The target is a Mor transcription activator family protein from Morganella morganii.

Target sequence: MTDLEKVEHLLPDTLRQIAALTGYPATLKLIDAFGGTTFTFVKGLHPAGLKRLEQLSCIVGRDAAVALSAHFAGTEVYIPNAAAAMREMRNRNFITDVTSLCSRGYSRRQAVRELCPRYGFSDRIGWKLLTSVSGGGCGAVPVQSGLF

The starting design is a 93-residue minibinder: DDDSEKALRIFDLYVELLERRLRRIEERSEEEGGSKKFKKEAVKTLTSMEKFFRDLYESFMEVVGSDKEVSKEGRRKYRALMKKMEKLRKKYQ

In silico complex, binder last:
């Protein structure tokens, strides 16, 4: 399964900085929860600040929440939605899932029919992705072009 | 009390974070051989960490100052970690 690290070259600089602080799993959760919005990192340990930090901790995990709050204390930070990176990650995961189903005996047609609804796109888009990357349905895994 | 216990839990997480950062600075010191560039960056980083932790401790004590056991535990951790950071900063100055 393609993770956010494999598409880091598509991330805005802000999100690469955040990933360096917290790791990519926590960064993905931050994007999922707050992408396209501005998040205010409170300063201090007063009750209102603790509640805010606890809310963040529930989403990204305690270690990540503390690292972000220590770094960004008292500031407002725009969280990019990272549409290009998220789209590429989704596309690679779809291709991987098709390959996995085919290795388990599914035809490409069956895999596309099952997976496209779960990914939220049409069969036409699913076939386009398969044709553009591998040329052969259940074929080889894509190579990361920006990370040699 | 409840607010004091929550504040101590979070204070402890910040202490753990700062201790990890100190360990990484020491590891980089071994890798970079004490270069002038490394020392300058290390002092800048440690100075920022000390300021952050001092501000954090002040906020912590405003919340927990009336809780004898929590404030005692926090003060002990604050003093120990500040001493470590100051010692390491002076090493690179």

The site on the target combines a loop, Lys43 to His46, with a helical surface that includes Leu50, Leu53, Glu54, Ser57, Val66, Ala67 and Ala70. All structures and binding outcomes here are predicted by computation, and none is measured. Each variant mutates the binder and is compared with the current lead, the best design so far.

What impact do Phe11 to Val and Phe60 to Ile together have on binding strength?

Prediction: Binding strength decreases. The two phenylalanines, on the binder's first and second helices respectively, both rest against target Leu45, and the variant has no reliable bound position. The smaller side chains may cover that leucine poorly, though neither mutation can be blamed alone.

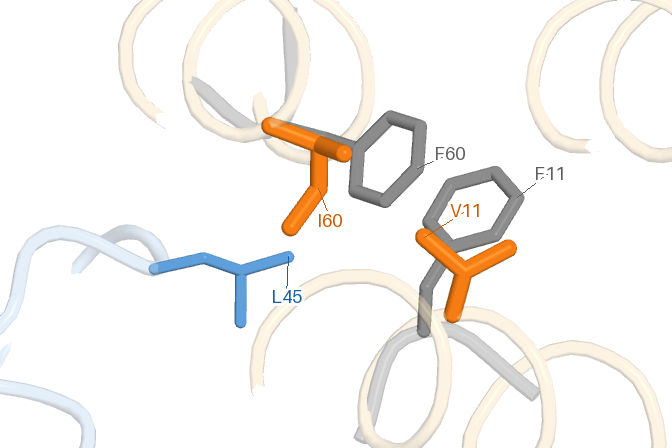
Phe11 to Val and Phe60 to Ile, overlaid on the earlier pose, with old side chains gray, new ones orange and target Leu45 blue. Here and below, any dashes link polar atoms that lie close in one sampled model; the text follows the consensus of the predictions, so the two can differ.

Is Arg21 to Gln positive, negative or null for affinity?

Prediction: Negative, most likely. Arg21, on the first helix, only grazes target Ala67, yet the glutamine variant cannot be placed with confidence. So faint a contact does not explain the loss.

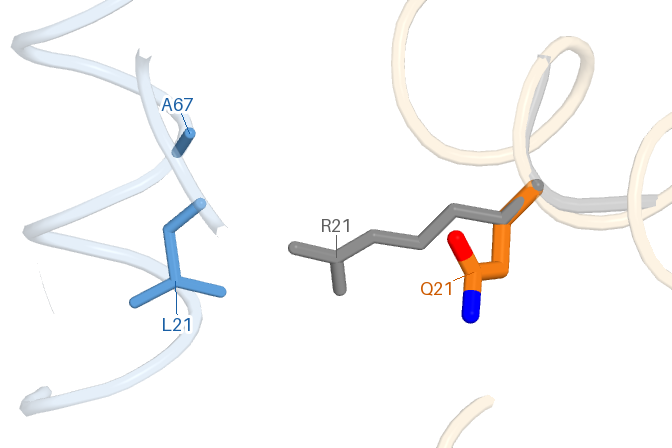
Arg21 to Gln, overlaid on the earlier pose, with target Leu21 and Ala67.

Does the variant with Asp55 to Trp and Glu62 to Ile bind more strongly?

Prediction: No, it appears to bind more weakly. On the second helix, Asp55 forms a salt bridge with target Lys43, while Glu62 touches and hydrogen bonds to target His46. The hydrophobic replacements remove both carboxylates, which may be why no dependable complex emerges.

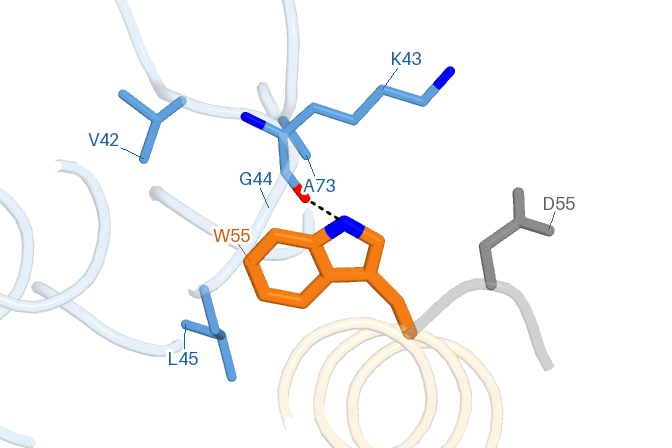
Asp55 to Trp, with target Val42, Lys43, Gly44, Leu45 and Ala73.

How would Arg9 to Gln change the interaction with the target?

Prediction: It likely wouldn't change it. Neither side chain keeps a lasting contact with the target from this first-helix position. The starting design remains the current lead.

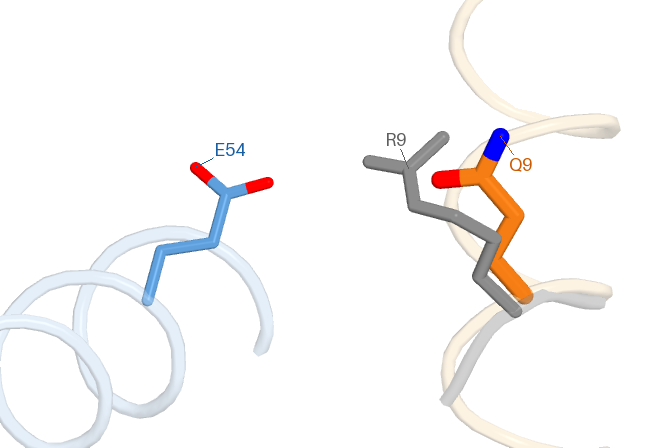
Arg9 to Gln, with target Glu54.

What's the binding outcome of Val63 to Thr?

Prediction: A large improvement. Valine, on the second helix, lies against target His46. Threonine is similar in size but carries a hydroxyl, and it hydrogen bonds to the backbone of target Leu45, plausibly anchoring the binder to the loop. Elsewhere, binder Lys6 gains a salt bridge with target Glu54, and binder Ala7 meets target Leu50. This variant becomes the current lead.

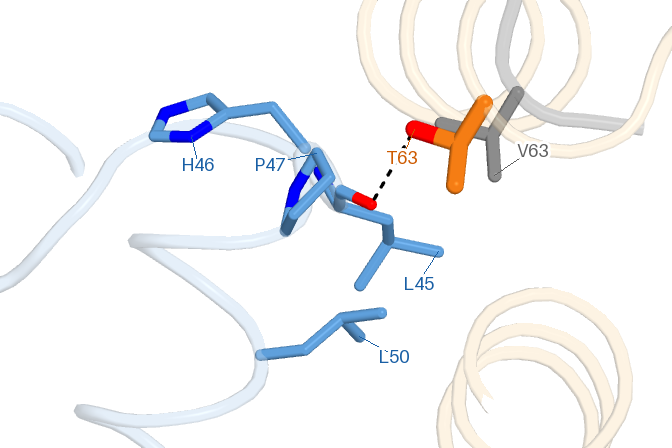
Val63 to Thr, with target Leu45, His46, Pro47 and Leu50.

Does Ser59 to Leu give better affinity than the current lead has?

Prediction: No, far poorer affinity. Ser59, on the second helix, sits against target Gly44 and hydrogen bonds to the backbone of target Leu45. The variant finds no convincing placement, probably because leucine lacks the hydroxyl and needs more room.

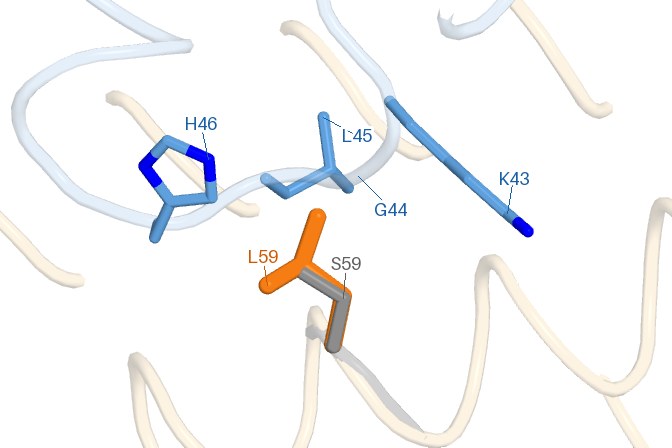
Ser59 to Leu, overlaid on the earlier pose, with target Lys43, Gly44, Leu45 and His46.

What impact does Leu17 to Trp have on binding strength?

Prediction: Binding strength decreases. From the first helix, leucine touches target Val66, whereas tryptophan also reaches Ala67 and Ala70. Binder Tyr14 gains target Leu53, but binder Ala7 loses target Leu50. Wider contact does not ensure a better fit, and the large ring may sit awkwardly here.

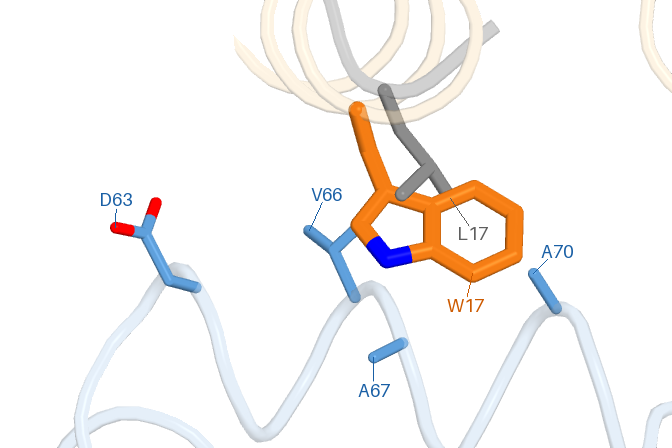
Leu17 to Trp, with target Asp63, Val66, Ala67 and Ala70.

Is Phe60 to Asp positive, negative or null for affinity?

Prediction: Negative, most likely. Aspartate still touches target Leu45, but placing a charge against a hydrophobic side chain is probably costly. Binder Tyr14 picks up contacts with target Lys43 and Leu45, including a hydrogen bond to the Lys43 backbone. Meanwhile, binder Lys6, Ala7 and Phe11 lose their respective contacts with target Glu54, Leu50 and Leu45.

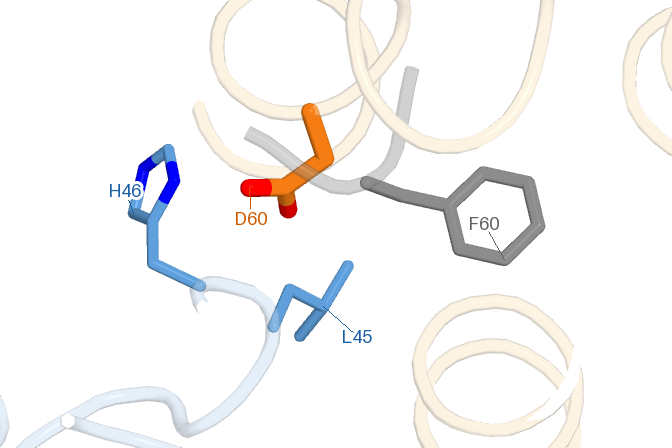
Phe60 to Asp, with target Leu45 and His46.

Does the Val15 to Thr variant bind more strongly?

Prediction: No, it appears to bind more weakly. Neither residue engages the target consistently, so the contacts offer no explanation. One possibility is that a polar group on the first helix disturbs the binder's own packing.

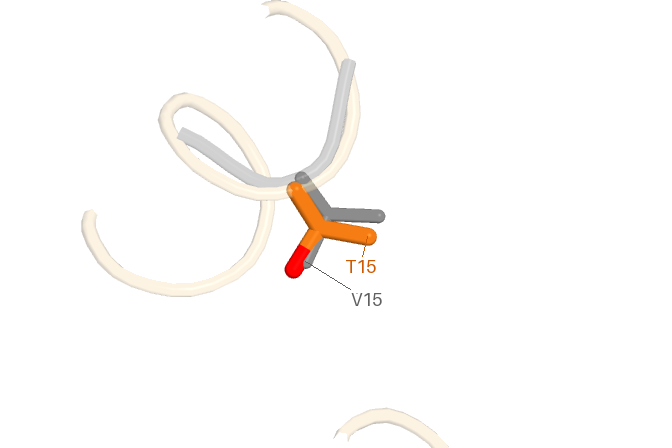
Val15 to Thr, with no target residue near enough to draw.

How would Thr63 to Lys change the interaction with the target?

Prediction: It would weaken it greatly. The mutation removes the threonine that bonds to the backbone of target Leu45, and the binder's position becomes uncertain. Long, charged lysine seems unable to reproduce that close fit.

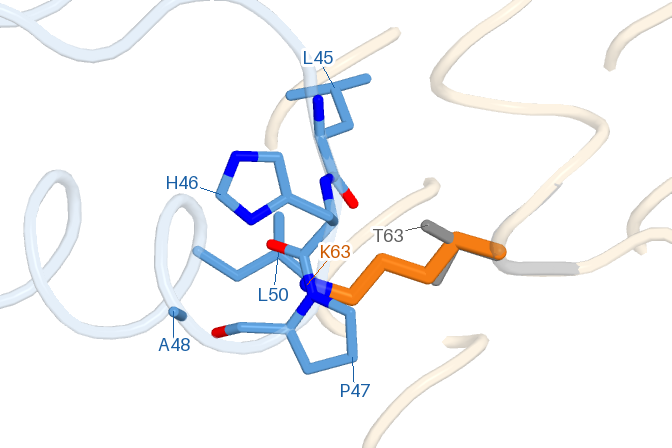
Thr63 to Lys, overlaid on the earlier pose, with target Leu45, His46, Pro47, Ala48 and Leu50.

What's the binding outcome of Leu17 to His?

Prediction: An improvement. Histidine keeps leucine's contact with target Val66 and adds Ala67. Binder Tyr14 gains target Leu53 and Ser69, while binder Ala7 loses target Leu50. Tryptophan produces most of these shifts too, so the advantage may lie in histidine's smaller, more polar ring or in the Ser69 contact. The current lead now carries His17 and Thr63.

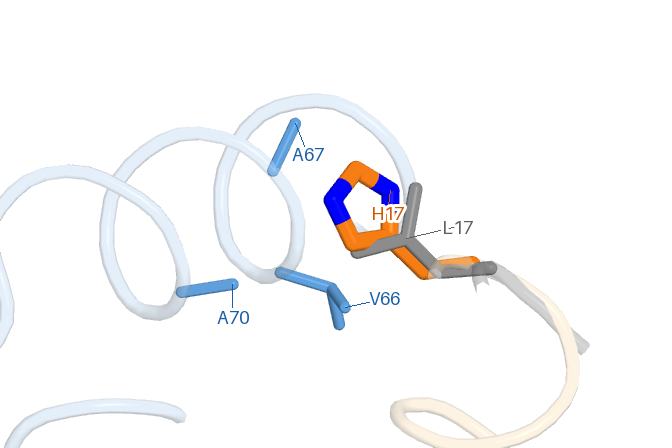
Leu17 to His, with target Val66, Ala67 and Ala70.

Do Glu41 to Trp and Glu62 to His give better affinity than the current lead has?

Prediction: No, poorer affinity. Position 41, on the second helix, has no persistent target contact before or after. His62 gives up glutamate's hydrogen bond to target His46, and binder Lys51 comes near the similarly charged target Lys43. Both changes could hurt, but the mutations are not tested separately.

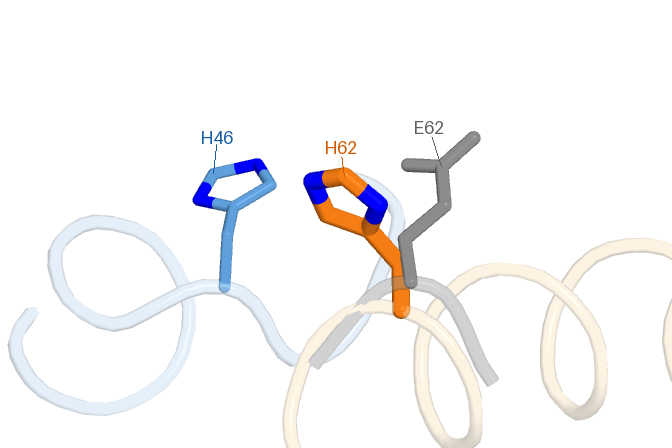
Glu62 to His, with target His46.

What impact does Arg24 to Asn have on binding strength?

Prediction: Binding strength is essentially unaffected. This first-helix position holds no stable target contact with either side chain, and the current lead keeps its arginine.

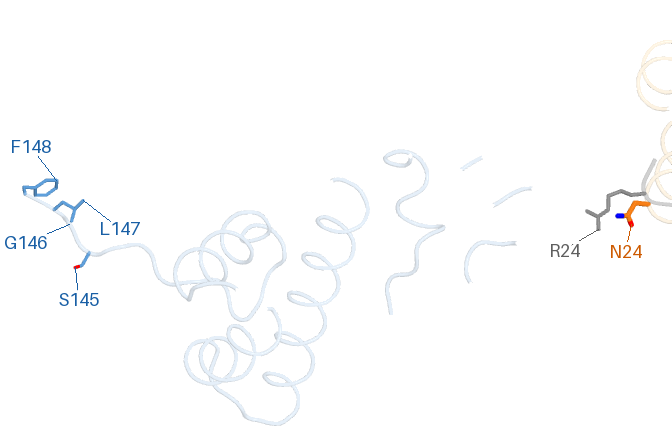
Arg24 to Asn, with target Ser145, Gly146, Leu147 and Phe148.

Is Ser59 to Phe positive, negative or null for affinity?

Prediction: Strongly negative, most likely. In the current lead, serine nestles against target Gly44 and hydrogen bonds to target His46 and the Leu45 backbone. Phenylalanine, like leucine, leaves no trustworthy bound arrangement, again suggesting that this spot needs a small polar residue.

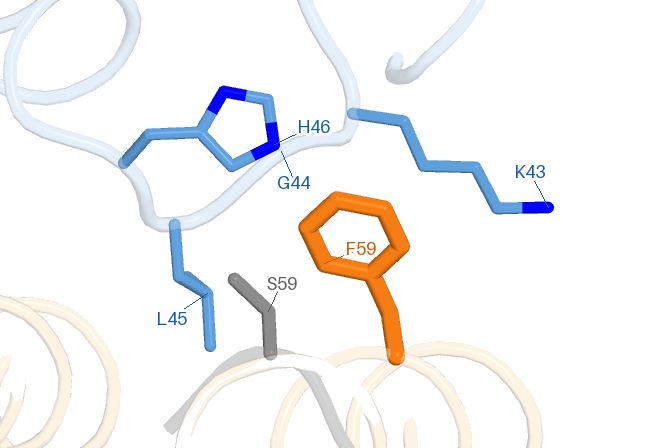
Ser59 to Phe, with target Lys43, Gly44, Leu45 and His46.

Does the variant with Ile10 to Tyr and Phe60 to Leu bind more strongly?

Prediction: Yes, it appears to bind more strongly. Ile10, on the first helix, touches target Leu45, Leu50 and Leu53. Tyrosine leaves Leu45, keeps the other two, reaches target Glu54 and Val66, and hydrogen bonds to Glu54 and Ser57. Leu60 preserves phenylalanine's contact with target Leu45, while binder Ala7 and Glu62 regain packing against target Leu50 and His46, respectively. A ring tipped with a hydroxyl plausibly suits this hydrophobic patch with its polar rim, but the gain belongs to the pair, and both mutations are kept.

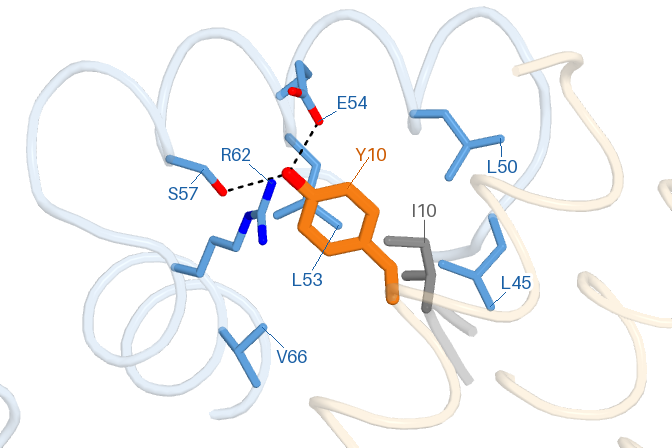
Ile10 to Tyr, with target Leu45, Leu50, Leu53, Glu54, Ser57, Arg62 and Val66.

Which design is best overall?

The last variant is, combining Ile10 to Tyr, Leu17 to His, Phe60 to Leu and Val63 to Thr. It is predicted to bind far better than the starting design, with a confidently modelled interface.

Final sequence: DDDSEKALRYFDLYVEHLERRLRRIEERSEEEGGSKKFKKEAVKTLTSMEKFFRDLYESLMETVGSDKEVSKEGRRKYRALMKKMEKLRKKYQ

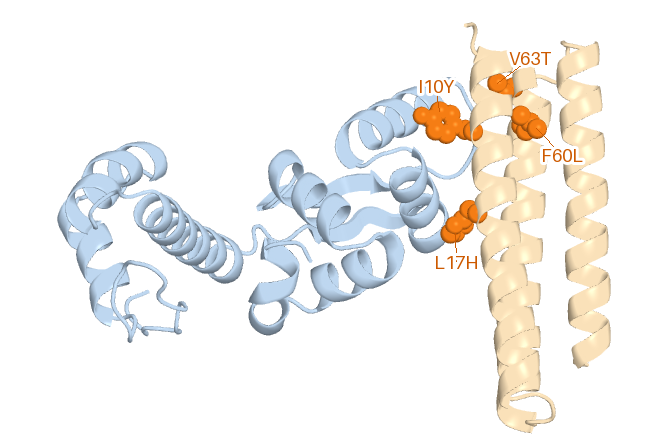
The final complex, with the target pale blue, the binder pale orange and side chains that differ from the start as orange spheres.

What does this target want from a binder?

Along the target's loop, the predictions favor small hydroxyl-bearing residues, binder Ser59 and Thr63, that hydrogen bond to the Leu45 backbone. Acidic binder Asp55 and Glu62 pair with target Lys43 and His46, while hydrophobic binder Phe11, Leu56 and Leu60 surround Leu45.

On the target's helices, they favor tyrosine at binder position 10, tested only alongside Leu60, and histidine at 17, with binder Leu13, Tyr14 and Phe52 adding further packing.

They argue against bulky hydrophobic residues at binder position 59, lysine at 63, aspartate at 60 and tryptophan at 17. Paired mutations that shrink both Phe11 and Phe60, or that replace Glu62, also fare worse. Binder Val15 and Arg21 appear worth keeping despite having little or no contact with the target.